# Side-chain swaps in a nanobody against a Verrucomicrobium secretion chaperone

An aspartate on a loop, carrying its negative charge beside a largely helical surface, was the landmark of this binding site. It belonged to the target, a type III secretion system chaperone from Verrucomicrobium, possibly represented here by a single domain. The binder was a nanobody of 116 residues. Nothing was measured: each complex was a computed structure, and each effect on binding was estimated from its modelled interface.

Target sequence: MTDSLSETVDAVCEEVGLSRPAPDGAGNFAFEVDGVPLRLSRIQDGKIVFAGIIGLADDLAQIRRQPLGVLLSDCLVLSGARFSKLATAESLCFEPGTRELFLWRRFDGELRSVSDGLAAIESLLNETSFWRQWLGAN

Starting nanobody: QVQLVESGGGLVRTGGSLRLSCAASGSFLSNNPVKWYRQAPGLQREWIATIFIGAPNNYASSVEGRFTGSRENEETVYLYLNNLEPEDTAVYYCEVYVYLKRRSYWGQGTQVTVSS

Folding the sequences together gives this model.
């Protein structure tokens, strides 16, 4: 039984010249590609989740000199306007416990191939980078 | 294996307009921003525009208000050049960065020449 998450992590690290990160205490892999933070994990029901970290919502609101509610509203407006034009399955989310903004997608099981995993990661890097730039997270 | 091809350049008079195209193999344009650069003779390559998917584009101050980018489809991005001036004479390039290759891919360029 092939572990497609581990294979995808290995392939990403080989492509970009990174040492394979050790998983955290929950079994998640966290690393950066060109300054874009990623989290690749397996959730409780065995499904794979890829996430790109945009930033702490409170910090982003401060950078943009606007209330958090306005920032989140602007994010929803832009996300909605882009919905039909994007070829990807990432969702913009706010995590209330950590107060992070992030993009994520879920797979219903193992990836079909390492190639599918790499394509999903490239898409996530582009989209996360777009949101970080648009919100001033750099 | 990404190949980019610019087209649409040519000779035009001051005040004229052109439409440049950037076409890509392998469907990278559907998910990647496209940057436009130009290089005038004897000068360094200059960023002029970033064309996002479904979001407002960014432009260099030297072209803002005159140049407009758009996405036609998953394979083609346009740059509309309006109110052209002789100082806009340059070779125009499109560029796509691929994160998992850690490199930029460039087209061969298309010449724009603006006469008085």
């Amino acid at each position: 039984m092939t572990d497609s998450l581990s294979e995808t992590v290995d392939a990403v690290c080989e492509e970009v010249g990174l040492s394979r990160p050790a998983p955290d205490g929950a079994g998640n892999f966290a690393f950066e590609v060109d300054g874009v933070p990623l989290r690749l994990s397996r959730i409780q029901d065995g499904k794979i989740v890829f996430a790109g970290i945009i930033g702490l919502a409170d910090d982003l609101a401060q950078i943009r000199r606007q209330p958090l509610g306005v920032l989140l509203s602007d994010c929803l407006v832009l996300s909605g306007a882009r919905f039909s034009k994007l070829a990807t399955a990432e969702s913009l989310c706010f995590e209330p416990g950590t107060r992070e903004l992030f993009l994520w997608r879920r797979f219903d099981g193992e990836l079909r191939s390492v190639s599918d995993g790499l394509a999903a990661i490239e898409s996530l890097l582009n989209e996360t980078s777009f949101w970080r730039q648009w919100l001033g997270a750099n | 294996q990404v190949q980019l091809v610019e087209s649409g350049g040519g000779l035009v008079r001051t005040g004229g307009s052109l439409r440049l195209s950037c076409a890509a193999s392998g469907s990278f344009l559907s998910n990647n921003p496209v940057k436009w650069y130009r290089q005038a003779p004897g000068l360094q390559r200059e960023w002029i525009a970033t064309i996002f998917i479904g979001a407002p584009n960014n432009y260099a101050s030297s072209v803002e208000g005159r140049f407009t980018g758009s996405r036609e489809n998953e394979e083609t991005v346009y740059l509309y050049l309006n109110n052209l001036e002789p100082e806009d004479t340059a070779v125009y390039y499109c560029e796509v960065y691929v994160y998992l290759k850690r490199r930029s891919y460039w087209g061969q360029g298309t010449q724009v020449t603006v006469s008085s």

Residues are numbered sequentially along each chain, not by an antibody convention. At the start, the nanobody's third binding loop, CDR3, lay against the target's Asp34 and the helical residues around Glu15 and Glu122. Its second loop, CDR2, met the target near Arg82 and Phe130. Each trial altered the working design, meaning the best one up to that point, and was compared with it.

## Tyrosine 99 to arginine

The first trial changed tyrosine 99 to arginine in CDR3. The tyrosine had rested against the target's Val33, Asp34, Leu125, Asn126 and Ser129, hydrogen bonding to Ser129 and, through its backbone, to Glu122.

The modelled interaction got weaker, so the tyrosine stayed. Arginine formed a salt bridge with Asp34 and a hydrogen bond to Asn126, but gave up Val33 and Ser129. The binder's Arg102 also lost its own bridge to Asp34. The new charge pair may therefore have merely replaced an existing one, at the cost of the ring's fit.

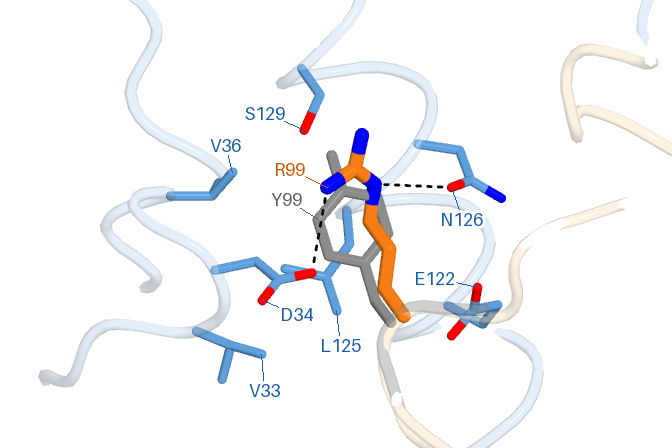
Tyrosine 99 to arginine near the target's Asp34, Asn126 and Ser129, with the old side chain gray, the new one orange and target residues blue. The close-ups each come from a single predicted structure, whose polar contacts are dashed; a bond that most other predictions lack is treated as absent in the text.

## Glycine 54 to tyrosine

In CDR2, glycine 54 became tyrosine. With no side chain, the glycine had only grazed the target's Leu78, Arg82 and Lys85.

This swap was expected to hurt and was dropped. The ring lay against the target's Arg82, Lys85, Thr88 and Glu127 and hydrogen bonded to the backbone of Ala87. Next door, however, the binder's Ile53 lost its hold on Arg82, Lys85 and Leu86. Making room for the ring probably shifted the loop.

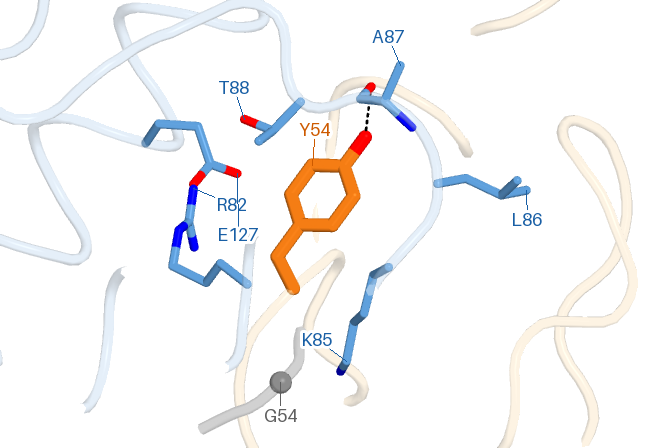
Glycine 54 to tyrosine, with the target's Arg82, Lys85, Ala87, Thr88 and Glu127.

## Tyrosine 97 to glycine

Changing tyrosine 97 to glycine removed a CDR3 side chain that had hydrogen bonded to the target's Asp34.

Predicted binding weakened, and the working design kept its tyrosine. Glycine made only a faint contact with the target's Glu122, which the binder's Val98 now also touched. A tyrosine hydroxyl is a good hydrogen-bond donor to a carboxylate, and losing it was the likely cost.

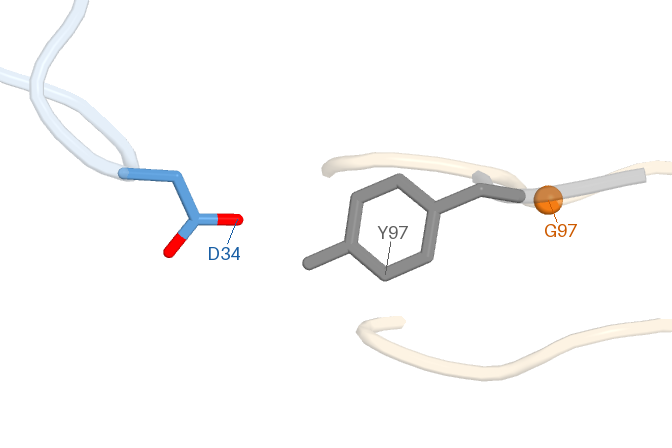
Tyrosine 97 to glycine beside the target's Asp34.

## Arginine 102 to lysine

The swap of arginine 102 to lysine preserved a positive charge in CDR3. The arginine had leaned on the target's Val16, hydrogen bonded to that residue's backbone and formed a salt bridge with Asp34.

The modelled interaction was essentially unchanged, and arginine was retained. Lysine kept the Val16 contact but neither polar bond. Those bonds apparently added little, as can happen where water competes for charged groups.

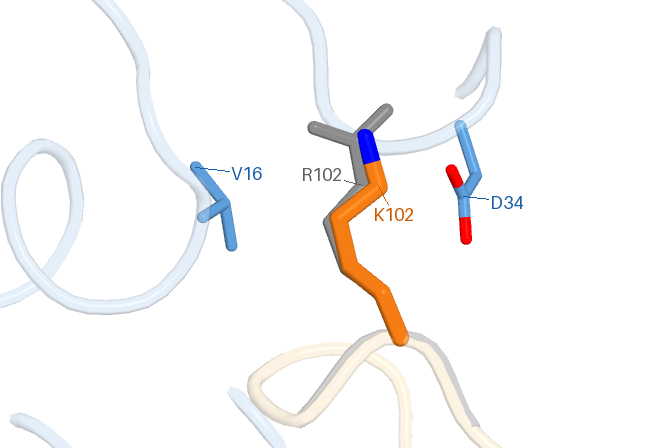
Arginine 102 to lysine, with the target's Val16 and Asp34.

## Tyrosine 97 to leucine

This trial changed tyrosine 97 to leucine, putting a branched hydrocarbon in place of the CDR3 ring that hydrogen bonded to the target's Asp34.

The computed interaction became much weaker, and the swap was discarded. Leucine only brushed the target's Asp34, Glu122 and Asn126, and the binder's Ile53 lost contact with the target's Lys85. Like glycine, leucine had no side-chain donor to offer the aspartate. A greasy group among polar neighbours may have added a penalty, though the contacts did not settle why the loss was so large.

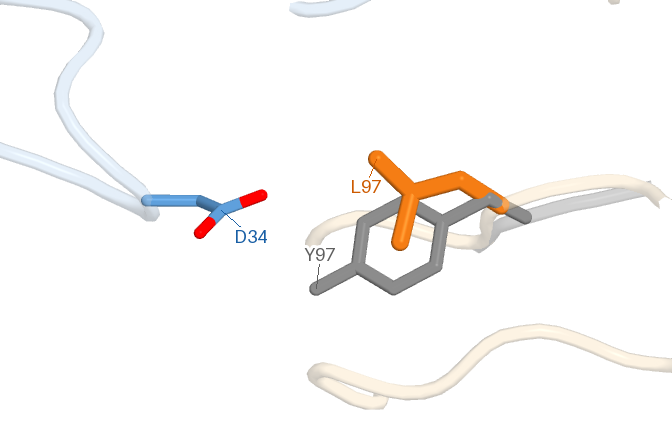
Tyrosine 97 to leucine next to the target's Asp34.

## Lysine 101 to methionine

Changing lysine 101 to methionine gave CDR3 a side chain of similar length without a charge. The lysine had formed a salt bridge with the target's Glu15.

The change was expected to hurt, so lysine remained. Methionine scarcely reached Glu15. The binder's Leu100 and Ile53 also lost packing, against the target's Glu122 and Lys85 respectively, although the first binding loop, CDR1, gained contact with the target's Asn126. The missing charge pair was the simplest explanation.

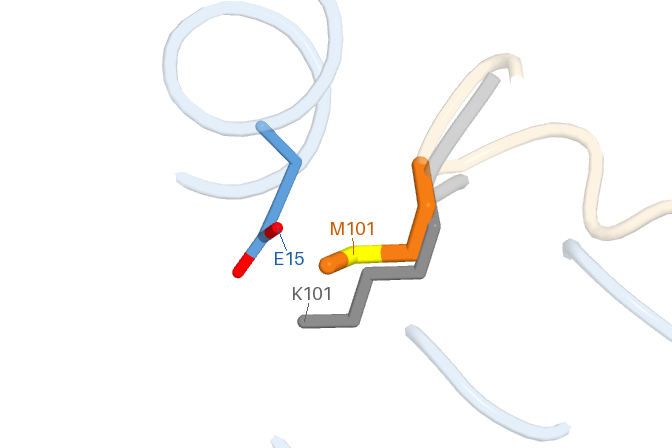
Lysine 101 to methionine opposite the target's Glu15.

## Tyrosine 99 to aspartate

Next, tyrosine 99 became aspartate. This CDR3 ring had spanned the target's Val33, Asp34, Leu125 and Asn126 and hydrogen bonded to Ser129.

Predicted binding fell sharply, and the swap was abandoned. The nanobody could not be placed on the target with confidence, so no new contacts could be read. Aspartate was probably too short to fill the space, and its charge would have been repelled by the target's Asp34 and Glu122.

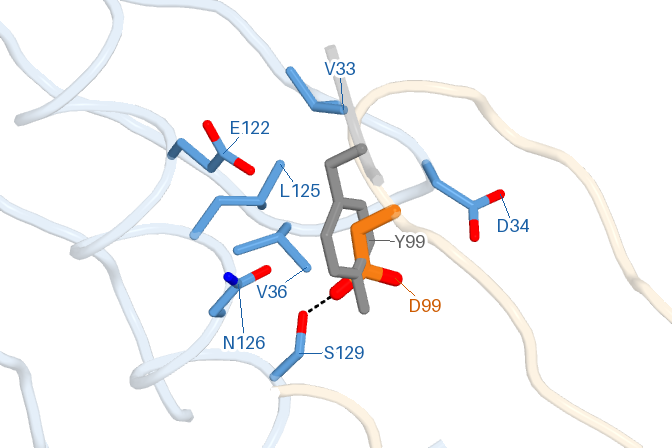
Tyrosine 99 to aspartate, with target residues including Asp34, Glu122 and Leu125.

## Isoleucine 53 to aspartate

In CDR2, isoleucine 53 was changed to aspartate. The isoleucine had nestled against the target's Lys85 and Leu86 while its backbone hydrogen bonded to Arg82.

The modelled interaction weakened, leaving isoleucine in place. Aspartate kept the backbone bond and the Leu86 contact, but lost Lys85 and formed no salt bridge with either basic residue. Nearby positive charge apparently did not make up for the lost nonpolar surface.

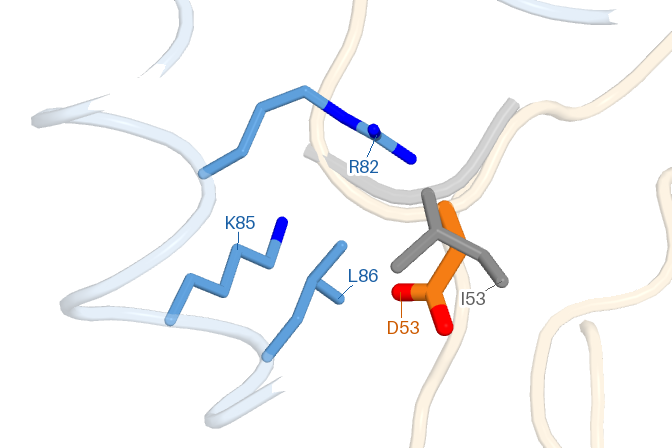
Isoleucine 53 to aspartate near the target's Arg82, Lys85 and Leu86.

## Asparagine 32 to histidine

This trial changed asparagine 32 to histidine in CDR1. The asparagine had made only glancing contact with the target's Glu122 and Asn126.

The swap was expected to help, and it entered the working design. Histidine hydrogen bonded to Glu122, and the binder's Pro33 settled against Asn126. The imidazole ring reaches slightly farther than an asparagine amide, which probably brought a donor within range of the glutamate.

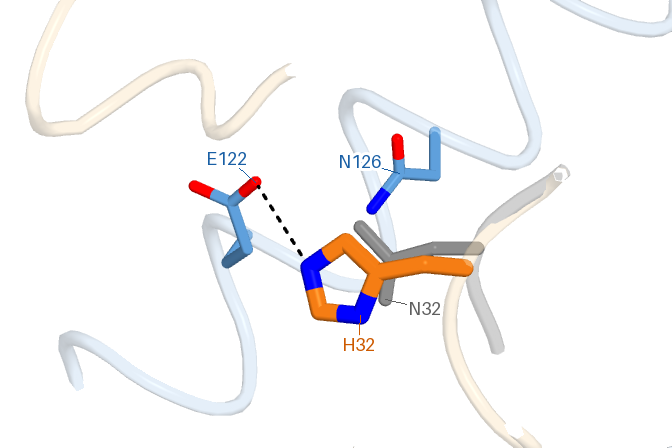
Asparagine 32 to histidine, with the target's Glu122 and Asn126.

## Asparagine 31 to tyrosine and tyrosine 99 to arginine

Two swaps came together: asparagine 31 to tyrosine in CDR1 and tyrosine 99 to arginine in CDR3. The asparagine had hydrogen bonded through its backbone to the target's Asn126. The tyrosine had occupied the space between the target's Val33, Asp34, Val36, Leu125, Asn126 and Ser129.

The modelled interaction got stronger, and both swaps were carried forward. Tyr31 kept the backbone bond and laid its ring along the target's Ala119, Glu122 and Ser123. Arg99 formed a salt bridge with Asp34 and hydrogen bonded to both Asn126 and Ser129. The binder's Arg102 let go of the target's Val16 and Asp34, while the binder's Leu100 traded the target's Val12 for Leu125.

Arginine alone had been predicted to hurt, which made the new ring a tempting explanation. Yet His32 was now present, Arg99 reached Ser129 this time, and Tyr31 was never tried alone. The gain could be credited only to the pair.

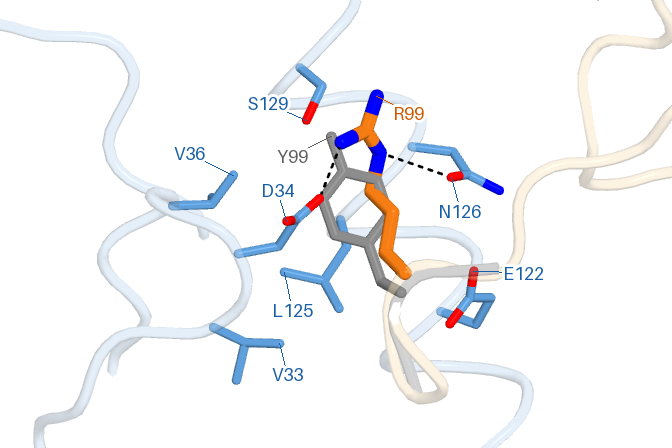
Tyrosine 99 to arginine, one of this trial's two swaps, with the target's Asp34, Leu125, Asn126 and Ser129.

## Lysine 101 to arginine

Changing lysine 101 to arginine exchanged one basic CDR3 residue for another. The lysine had lain against the target's Glu15 and formed a salt bridge with it.

Predicted binding held steady, and lysine stayed. Arginine made the same contacts. Together with the methionine trial, this suggested that the charge mattered more than the group carrying it.

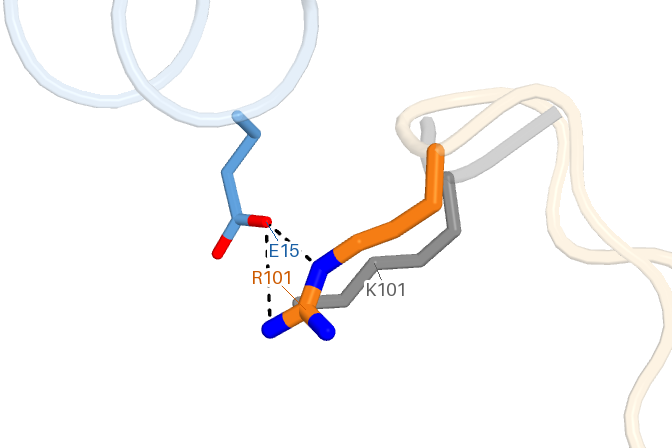
Lysine 101 to arginine facing the target's Glu15.

## Isoleucine 53 to serine and tyrosine 97 to lysine

This trial combined isoleucine 53 to serine in CDR2 with tyrosine 97 to lysine in CDR3. The isoleucine had touched the target's Leu86 and bonded through its backbone to Arg82. The tyrosine had both rested on the target's Asp34 and hydrogen bonded to it.

The pair was expected to hurt, and neither swap was kept. Serine preserved the backbone bond but lost Leu86. Lysine formed a salt bridge with Asp34 without the ring's packing, and the binder's Arg99 lost its bond to the target's Ser129. Either swap, or both, could have been responsible.

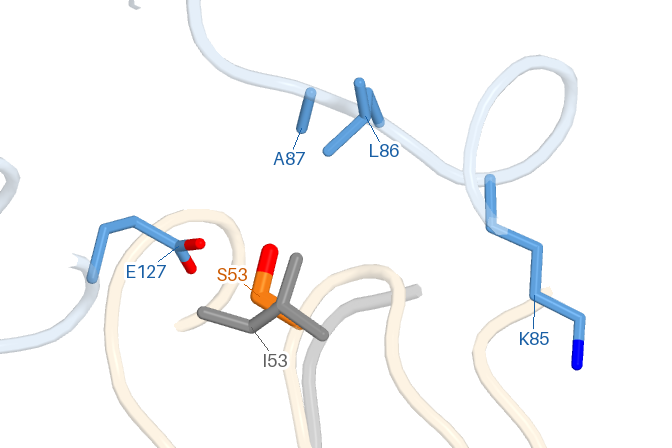
Isoleucine 53 to serine, one of this trial's two swaps, near the target's Lys85, Leu86 and Glu127.

## Alanine 55 to glycine

The swap of alanine 55 to glycine removed a CDR2 methyl group that had sat against the target's Phe130.

The computed interaction grew stronger, and glycine joined the working design. Its backbone took over the hydrogen bond to the target's Arg82 from the binder's Ile53, which now lay against the target's Glu127. The binder's Pro56 moved onto Phe130. Glycine allows backbone angles that other residues resist, and this freedom probably let the loop settle more favorably.

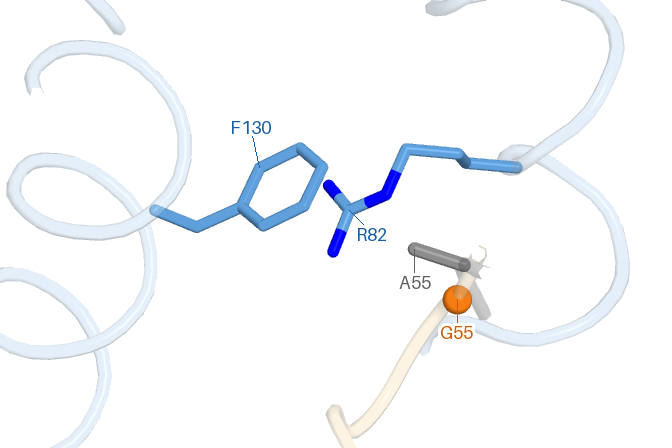
Alanine 55 to glycine, with the target's Arg82 and Phe130.

## Asparagine 58 to glutamine

Changing asparagine 58 to glutamine lengthened a CDR2 side chain by one carbon. The asparagine had only skimmed the target's Gln133.

The modelled interaction came out about the same, so asparagine remained. Glutamine hydrogen bonded to Gln133, but the binder's Ile53 lost contact with the target's Glu127. The changes may have cancelled, or the new bond may have been worth little.

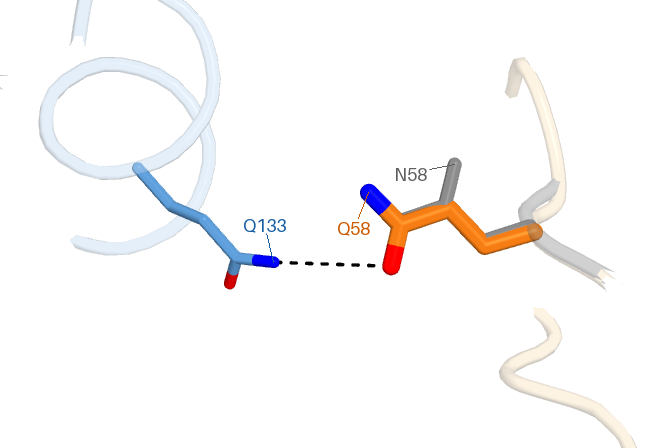
Asparagine 58 to glutamine beside the target's Gln133.

## Leucine 100 to isoleucine

In CDR3, leucine 100 became isoleucine. The leucine had fitted against the target's Leu118, Ile121, Glu122 and Leu125, with a backbone hydrogen bond to Glu122.

The swap was expected to make little difference and was not adopted. Isoleucine kept the backbone bond and most of the packing, exchanging Leu125 for the target's Glu15. This largely nonpolar patch seemed to accept either branching pattern.

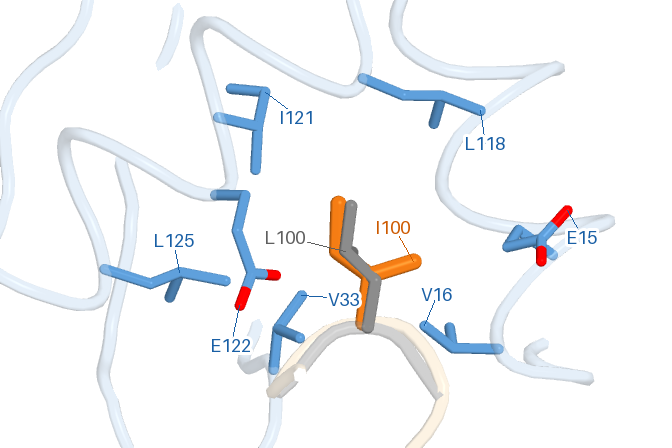
Leucine 100 to isoleucine among the target's Glu15, Leu118, Ile121, Glu122 and Leu125.

## The final design

The best design overall carried asparagine 31 to tyrosine, asparagine 32 to histidine, alanine 55 to glycine and tyrosine 99 to arginine. Its predicted interaction was far stronger than the starting nanobody's, and its interface was modelled with confidence.

Final nanobody: QVQLVESGGGLVRTGGSLRLSCAASGSFLSYHPVKWYRQAPGLQREWIATIFIGGPNNYASSVEGRFTGSRENEETVYLYLNNLEPEDTAVYYCEVYVRLKRRSYWGQGTQVTVSS

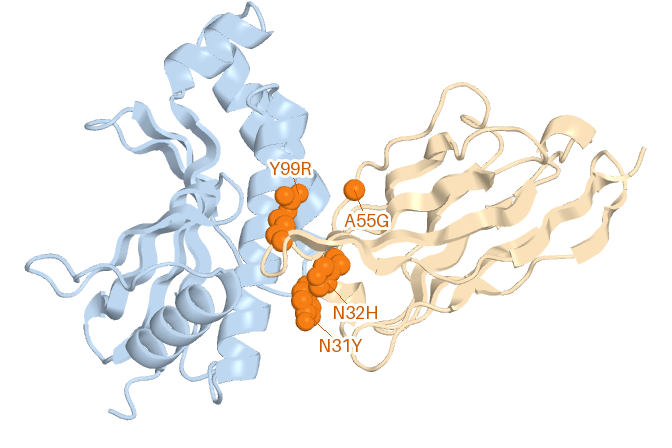
The whole final complex, with the target pale blue, the binder pale orange and side chains that differ from the start as orange spheres.

## What this target wants from a binder

Around the target's Asp34, the predictions favored large side chains able to donate hydrogen bonds: tyrosine at binder position 97, and tyrosine or arginine at 99. Arginine was favored only in the company of Tyr31 and His32. Along the target's helix bearing Glu122, they favored histidine at binder position 32, a branched nonpolar residue at 100 and, as part of a pair, tyrosine at 31. The target's Glu15 was best met by a positive charge at binder position 101.

In CDR2, the predictions favored isoleucine at 53 and glycines at 54 and 55, an arrangement that put backbone against the target's Arg82 and the binder's Phe52 and Pro56 against the target's Phe130. Binder positions 58 and 102 tolerated conservative swaps.

The changes to avoid, by these predictions, were aspartate at binder position 99 and leucine at 97 above all, followed by glycine at 97, aspartate at 53, a bulky ring at 54 and loss of the charge at 101.